# Mutating a minibinder against a DUF493 protein

The target is a DUF493 domain-containing protein from Flavobacteriaceae.

Target sequence: MNQQQEDFFERLKEELDKSTESWPLDYLYKFIVPNDENKIQQIESAFAGSDAKFTTKQSGKGNFISVSIRVMMPDADSIIDKYKQVSSVEGIISL

Starting binder: DEEEEADEIAFELAEGLEAGEDEKKVIRKVKRKFKKLLKKAKKKKVPEALEIRLRTAIFILDGLLNS

Co-folded model of the target and the binder:
């Protein structure tokens, strides 16, 4: 993981700490991937063993899947750790 | 609703990049749409989770434009 990516995550941590009134936070992840069941499973495995609730939606053309994950997160570092874990999924867009 | 609209904006980003559109132009357009949606969401007092997601999406897109 390069320094530019680490710098970005540090700024994201600051933003989450500023915008969040209290912890734990009911956080909503949104990931967009190509329509590939393997990629969906990779994302879901990053949240294995948690209380995460998953919803998927297909794009109008069917080429993409959005994976929405609602989960209670204890702090900004934990939120960022999940972004880092799924960042290796090929073609993922994290928003 | 605002959560469904957020999904459509996110798909627009993915579809624009797949279509070979100018990457930064697509990101700017999508960022602008998320900003408009955030203003609407704040007026409607949507749950904190959705407001934070919209702020985070804008923050991530902004980072992509400045990288």
């Amino acid at each position: 993981m390069n320094q530019q990516q680490e710098d970005f995550f540090e700024r994201l941590k600051e933003e989450l700490d500023k915008s969040t009134e209290s912890w734990p936070l009911d956080y909503l992840y949104k990931f967009i991937v190509p329509n590939d069941e393997n990629k969906i499973q990779q994302i879901e495995s990053a949240f294995a063993g948690s209380d995460a609730k998953f919803t998927t939606k297909q794009s109008g053309k069917g080429n993409f899947i959005s994976v929405s994950i609602r989960v209670m997160m204890p702090d900004a570092d934990s939120i960022i750790d999940k972004y880092k874990q799924v960042s290796s999924v090929e073609g993922i867009i994290s928003l | 609703d605002e959560e469904e609209e957020a999904d459509e904006i996110a798909f627009e980003l993915a579809e624009g990049l797949e279509a070979g559109e100018d990457e930064k132009k697509v990101i700017r357009k999508v960022k602008r749409k998320f900003k408009k949606l955030l203003k609407k969401a704040k007026k409607k007092k949507v749950p904190e989770a959705l407001e934070i997601r919209l702020r985070t999406a804008i923050f991530i897109l902004d980072g992509l434009l400045n990288s």

Every structure and binding outcome here is a computer prediction, not a measurement.

## Design 1: p.Glu18Val

Glu18, in the binder's first helix, rests against target Phe64. If p.Glu18Val is engineered into the starting binder, the target is predicted to find it about as tight a partner as before. Valine still touches Phe64, so the contact seems not to need a charge. The starting binder remains the current lead.

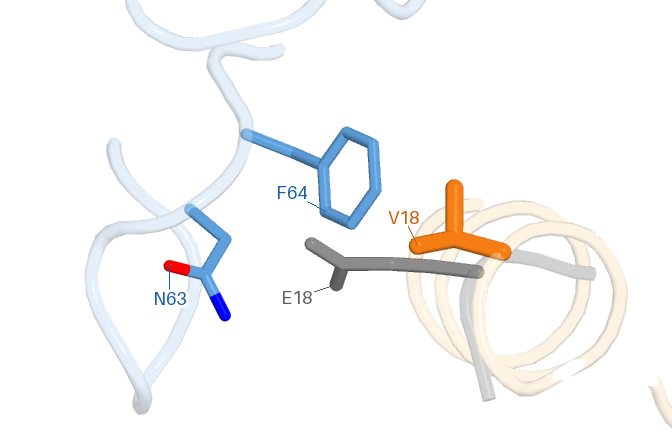
The p.Glu18Val mutation near target Asn63 and Phe64, with the old side chain in gray, the new one in orange and target residues in blue. Only one of the repeated predictions is pictured each time, with dashes for its possible hydrogen bonds; only those that persist from model to model count as bonds in the text.

## Design 2: p.Phe11Leu

Binder Phe11, also in helix 1, spreads across target Ile32, Lys57, Gln58, Ser59, Phe64, Ile65 and Ser66. If you make p.Phe11Leu, predicted binding roughly stays put. Leucine only grazes this surface, and binder Glu8 loses its salt bridge to target Lys57. New contacts may compensate, including a salt bridge from binder Glu3 to target Arg70. The lead keeps phenylalanine.

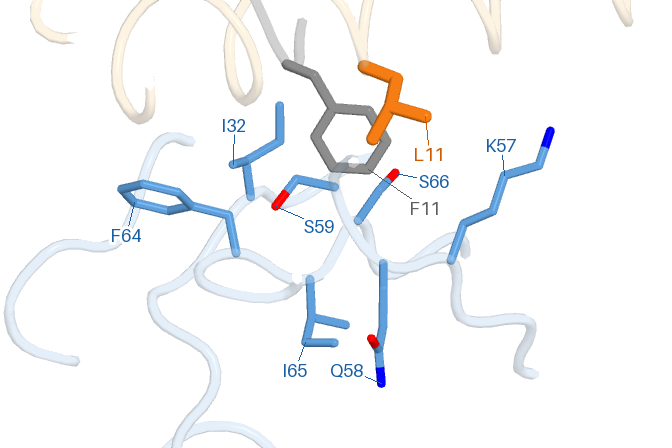
The p.Phe11Leu mutation with target Ile32, Lys57 to Ser59 and Phe64 to Ser66.

## Design 3: p.Glu15Asp

One helical turn along, binder Glu15 leans on target Phe64. For p.Glu15Asp, the prediction is a loss of affinity. Aspartate only brushes target Ser59, Lys61 and Phe64. The charge is the same, so the missing methylene is the likely cause: it shortens the side chain's reach, and aspartate also suits a helix less well. Glutamate stays.

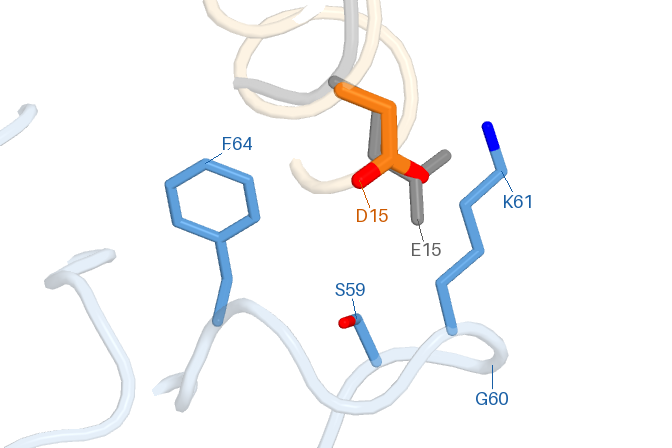
The p.Glu15Asp mutation beside target Ser59, Gly60, Lys61 and Phe64.

## Design 4: p.Leu13Phe

Binder Leu13, in helix 1, touches Leu95, the last residue of the target sequence. The binder bearing p.Leu13Phe is predicted to perform like the current lead. The ring reaches target Ile93 as well as Leu95, but other contacts slip, including binder Phe11 with target Ile65. Gains and losses may cancel, and the mutation is not kept.

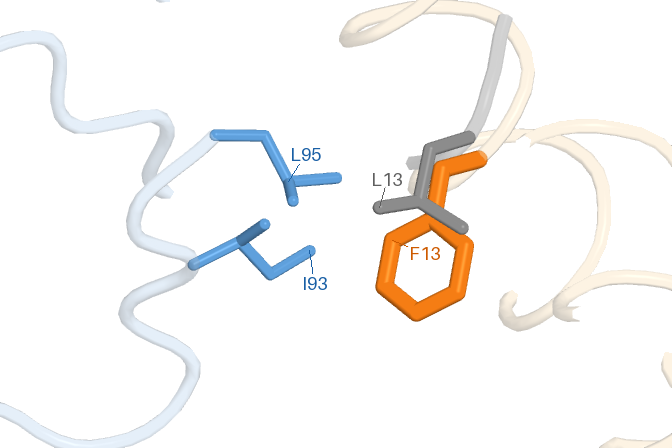
The p.Leu13Phe mutation next to target Ile93 and Leu95.

## Design 5: p.Glu18Pro

This design returns to binder Glu18 and its contact with target Phe64. Against the current lead, the p.Glu18Pro variant loses on predicted affinity. Proline makes no lasting contact with the target. Since valine was tolerated, the backbone is the likelier problem: proline lacks the amide hydrogen needed this late in a helix and may distort it. The lead is unchanged.

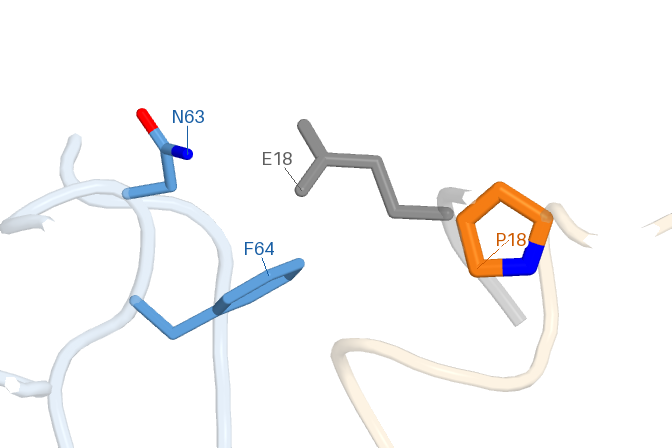
The p.Glu18Pro mutation near target Asn63 and Phe64.

## Design 6: p.Ala10Gly/p.Ala49Pro

Binder Ala10, in helix 1, touches target Ile32, while Ala49, early in helix 3, only skims target Asp26 and Leu28. Predicted affinity for the p.Ala10Gly/p.Ala49Pro variant goes up, and it becomes the current lead.

Pro49 settles against target Asp26, and Gly10 just grazes target Ile32 and Leu95. Binder Glu3 also gains a salt bridge to target Lys30. Proline often fits a helix's first turn, and glycine may let helix 1 shift slightly, but neither mutation is tested alone, so neither can take the credit.

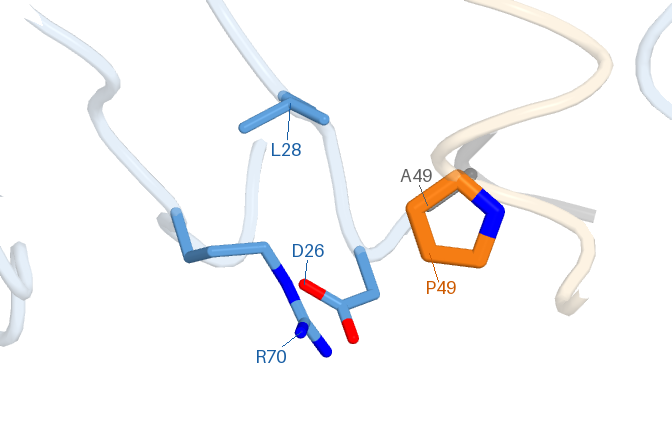
The p.Ala49Pro mutation with target Asp26, Leu28 and Arg70.

## Design 7: p.Thr56Ile

Binder Thr56, in the middle of helix 3, makes only glancing contact with target Leu12, Leu16, Tyr27 and Tyr83. With p.Thr56Ile engineered in, the target is expected to find the binder a tighter partner. Isoleucine nestles against target Leu12 and Leu16, and binder Ile52 now reaches target Ser19. Trading a hydroxyl for a larger hydrocarbon group probably fills a hydrophobic space that threonine left partly empty. This design is the new lead.

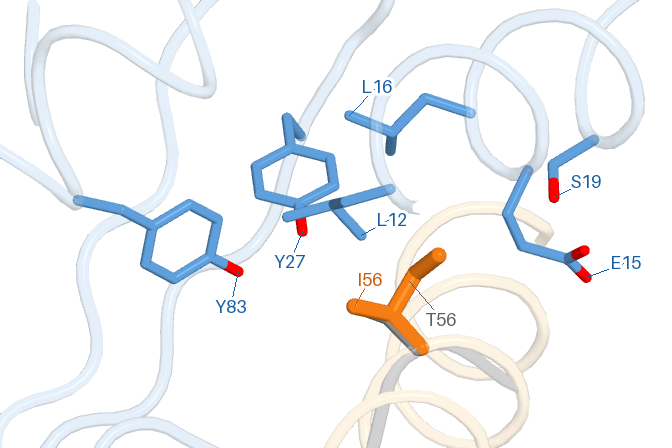
The p.Thr56Ile mutation among target Leu12, Glu15, Leu16, Ser19, Tyr27 and Tyr83.

## Design 8: p.Ile9Leu

Binder Ile9 lies in helix 1 and has no consistent contact with the target. Make p.Ile9Leu, and modelled binding stays about where it was. Leucine does not engage the target either, so this conservative swap probably leaves the interface alone. It is not carried forward.

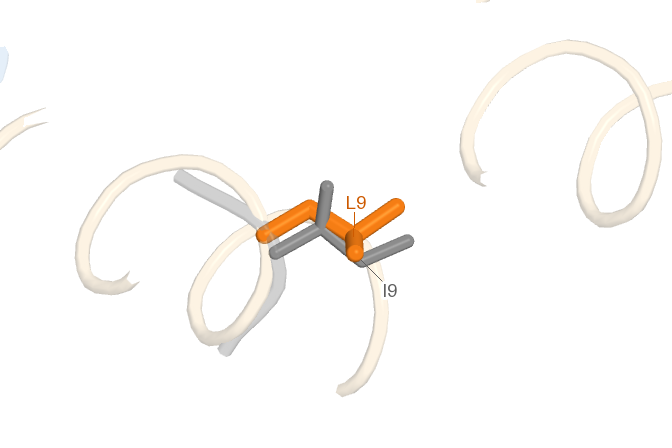
The p.Ile9Leu mutation, with no target residue close enough to be drawn.

## Design 9: p.Phe11Leu

In the current lead, binder Phe11 still covers target Ile32, Lys57 to Ser59 and Phe64 to Ser66. The predicted outcome of p.Phe11Leu in this background is a loss of affinity.

Leucine holds on to only target Ser59, Phe64 and Ser66, and binder Asp7 loses a hydrogen bond to that Ser66. A flat ring probably covers this surface better, and the compensating contacts of design 2 do not appear as gains here. A mutation that looks neutral in one background can be costly in another. Phe11 stays.

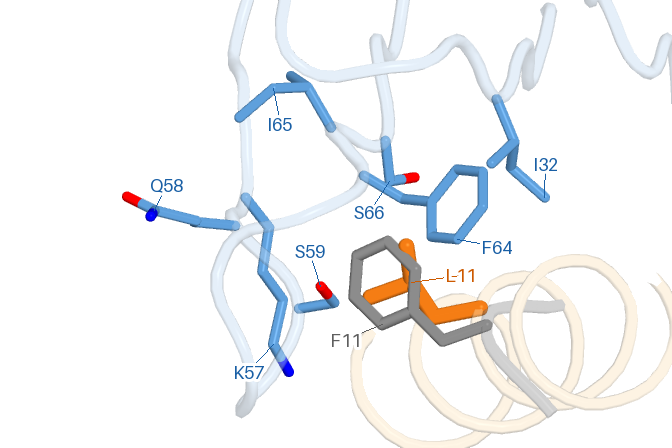
The p.Phe11Leu mutation with target Ile32, Lys57 to Ser59 and Phe64 to Ser66.

## Design 10: p.Phe11Met/p.Gly63Phe

This design changes binder Phe11, on that same broad surface, and Gly63, which lies late in helix 3 and grazes target Phe8. The binder bearing p.Phe11Met/p.Gly63Phe is predicted to underperform the current lead.

Phe63 meets target Gln4 and Phe8, but Met11 gives up target Ile32, Lys57 and Gln58. Binder Asp7 and Glu8 also let go of target Lys57. The pattern resembles the loss of the ring in design 9, although the effects of the two mutations cannot be separated. Both are dropped.

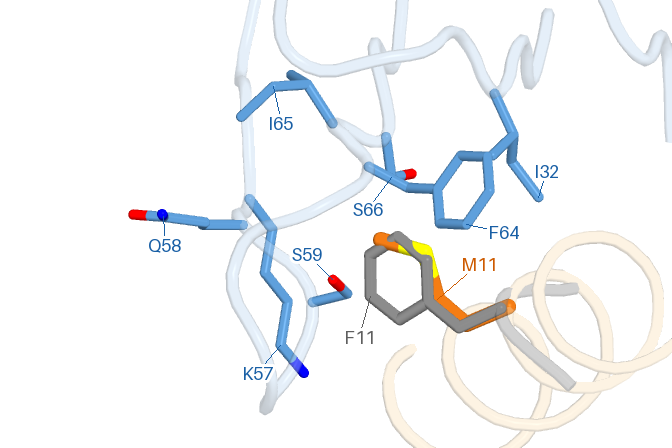
The p.Phe11Met mutation with target Ile32, Lys57 to Ser59 and Phe64 to Ser66.

## Design 11: p.Glu4Tyr/p.Arg55Glu

Binder Glu4, in helix 1, lightly touches target Lys57, and binder Arg55, in helix 3, lightly touches target Ser19. Against the current lead, the p.Glu4Tyr/p.Arg55Glu variant loses heavily on predicted affinity.

Tyr4 lies against target Lys57, while Glu55 brushes target Phe8 and Arg11. Binder Pro49 leaves target Asp26, and binder Leu13 leaves target Leu95, suggesting a shifted pose. This design alone cannot show which mutation is responsible, and neither is kept.

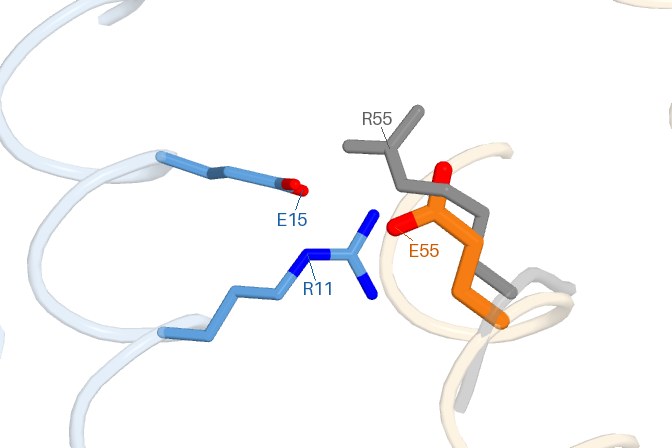
The p.Arg55Glu mutation near target Arg11 and Glu15, with the old binder laid onto the new pose.

## Design 12: p.Arg55Glu

Here binder Arg55, with its slight contact to target Ser19, is changed by itself. Predicted affinity for the p.Arg55Glu variant goes down sharply, so this mutation is enough to account for the previous result.

Glu55 sits near target Glu15, and binder Pro49 and Leu13 lose the same contacts as before. Repulsion between like charges plausibly pushes the binder out of position. A residue with little direct contact can still matter through its charge. Arginine stays.

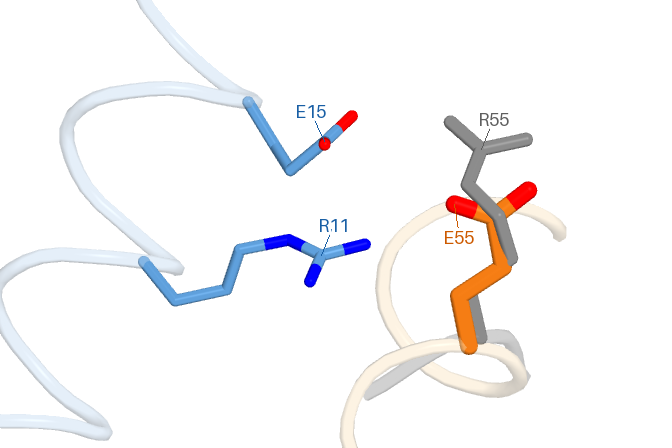
The p.Arg55Glu mutation near target Arg11 and Glu15, with the old binder superimposed on the new pose.

## Design 13: p.Glu18Ala

Binder Glu18 still rests on target Phe64. With p.Glu18Ala, the target is predicted to find the binder an essentially unchanged partner. Even alanine keeps the contact. Together with valine and proline, this suggests that the position needs an intact helix more than a particular side chain. The lead keeps glutamate.

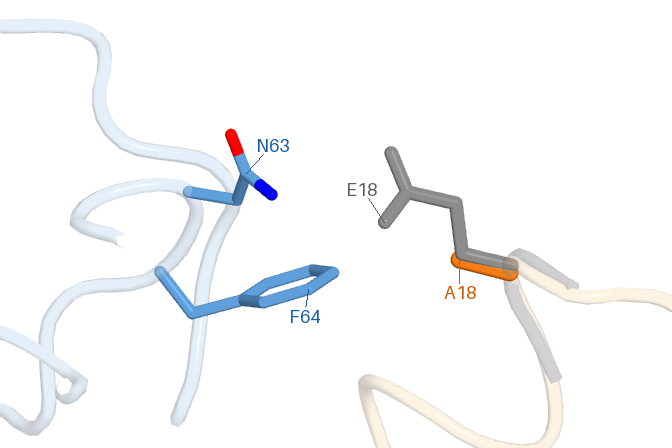
The p.Glu18Ala mutation near target Asn63 and Phe64.

## Design 14: p.Phe11Leu/p.Leu61Ile

Binder Phe11 spans the surface from target Ile32 to Phe64, and binder Leu61, in helix 3, touches target Leu95. If you make p.Phe11Leu/p.Leu61Ile, predicted binding falls steeply.

Leu11 loses target Ile32, Gln58 and Ile65. Ile61 still touches target Leu95, but binder Arg53 no longer lies against it. The drop exceeds that of p.Phe11Leu alone in the same lead, so the beta-branched isoleucine may add a penalty, though it is never tested by itself. Neither mutation is retained.

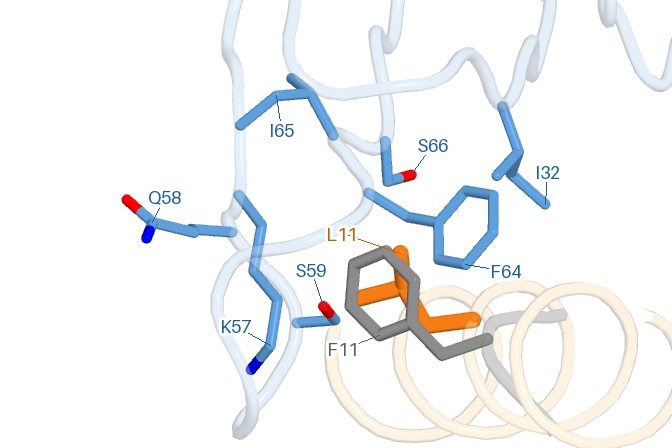
The p.Phe11Leu mutation with target Ile32, Lys57 to Ser59 and Phe64 to Ser66.

## Design 15: p.Arg53His

Binder Arg53, in helix 3, lies against target Leu28, Lys30 and Leu95. It hydrogen bonds to target Tyr27 and Tyr83 and to the backbone of target Leu28 and Leu95. For p.Arg53His, the prediction is a gain of affinity, and this design becomes the lead.

Histidine keeps the packing but only the hydrogen bond to the Leu28 backbone. Binder Arg55 gains a hydrogen bond to target Ser19, and binder Ile60 reaches target Tyr83. A compact, mostly neutral ring may let helix 3 seat better while removing a positive charge beside target Lys30. More hydrogen bonds from one residue need not mean a better interface.

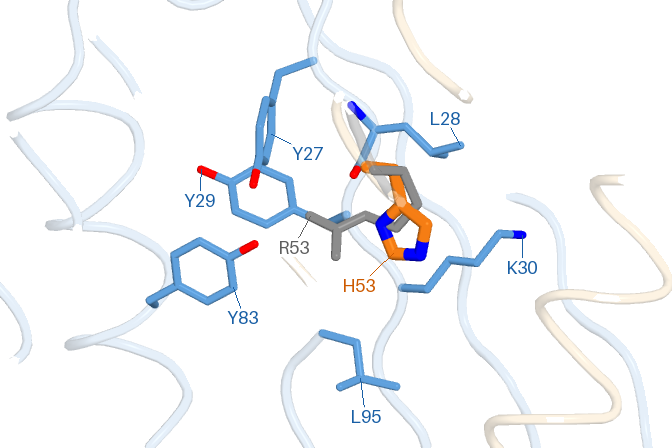
The p.Arg53His mutation with target Tyr27 to Lys30, Tyr83 and Leu95.

## Design 16: p.Ala57Leu

Binder Ala57, in helix 3, sits against target Leu95. The binder bearing p.Ala57Leu is expected to bind less well than the current lead. Leucine touches Leu95 too, but binder Ile60 and Leu61 lose it, and binder Arg55 loses its bond to target Ser19. The larger side chain probably acts as a wedge where the fit was already close. Alanine stays.

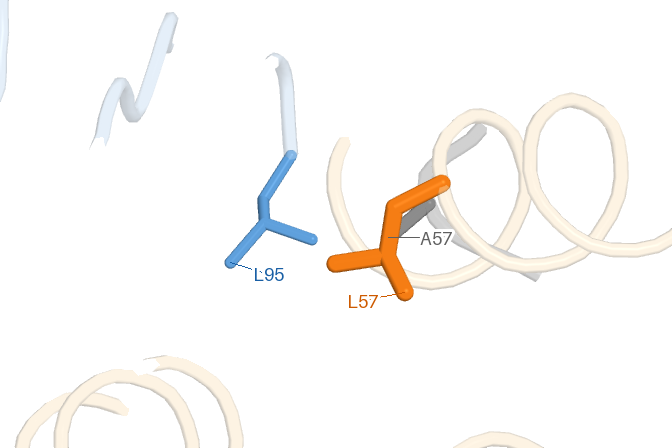
The p.Ala57Leu mutation beside target Leu95.

## Design 17: p.Phe11Tyr/p.Ala14Gly

Binder Phe11 covers its usual surface, and binder Ala14, one turn along helix 1, shares its contact with target Phe64. Against the current lead, the p.Phe11Tyr/p.Ala14Gly variant roughly ties on predicted affinity.

Tyrosine keeps most of the ring's contacts and adds a hydrogen bond to the backbone of target Lys57. Gly14 only skims target Phe64 and Ile93, and binder Glu8 loses its salt bridge to target Lys57. Keeping an aromatic ring may be what preserves the fit, but the two mutations could also offset each other. The lead is unchanged.

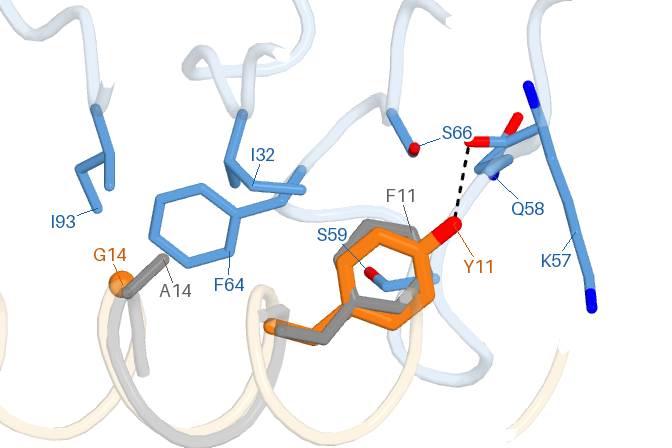
The p.Phe11Tyr/p.Ala14Gly mutations with target Ile32, Lys57 to Ser59, Phe64, Ser66 and Ile93.

## The final design

The best design overall is design 15, which carries p.Ala10Gly/p.Ala49Pro/p.Arg53His/p.Thr56Ile. Its predicted binding is far better than that of the starting binder, and its interface is modelled with confidence.

Final binder: DEEEEADEIGFELAEGLEAGEDEKKVIRKVKRKFKKLLKKAKKKKVPEPLEIHLRIAIFILDGLLNS

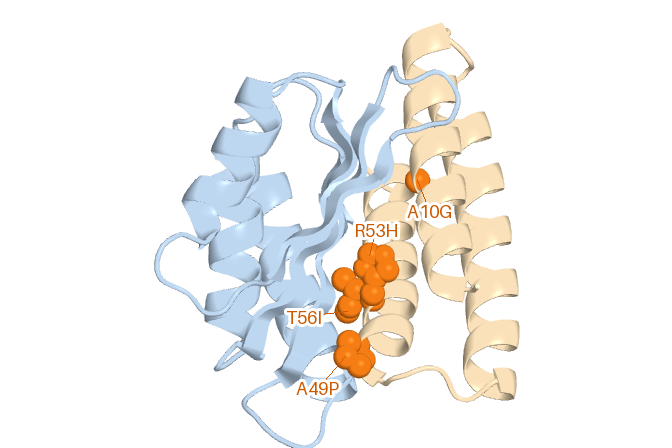
The final complex, with the target in pale blue, the binder in pale orange and the side chains that differ from the start as orange spheres.

## What this target wants from a binder

Binder helices 1 and 3 carry the modelled interface. On helix 1, the predictions favor an aromatic ring at position 11, spread over target Ile32, Lys57 to Ser59 and Phe64 to Ser66, and glutamate over aspartate at position 15. Binder Glu3, Asp7 and Glu8 supply negative charges for target Lys30, Lys57 and Arg70, although their individual value is untested. Binder positions 9, 13 and 18 tolerate some substitution.

On helix 3, the predictions favor isoleucine over threonine at position 56, facing target Leu12 and Leu16. Binder Ile52, Phe59, Ile60 and Leu61 extend that hydrophobic face. They also favor histidine at 53 beside target Leu28 and Lys30, arginine over glutamate at 55, and a small residue at 57 against target Leu95. Binder Pro49 and Gly10 are supported only as a pair.

The predictions argue most strongly against a negative charge at binder position 55, near target Glu15, and against pairing leucine at 11 with isoleucine at 61. They also disfavor proline at 18, extra bulk at 57 and, in the improved binder, giving up the aromatic ring at 11.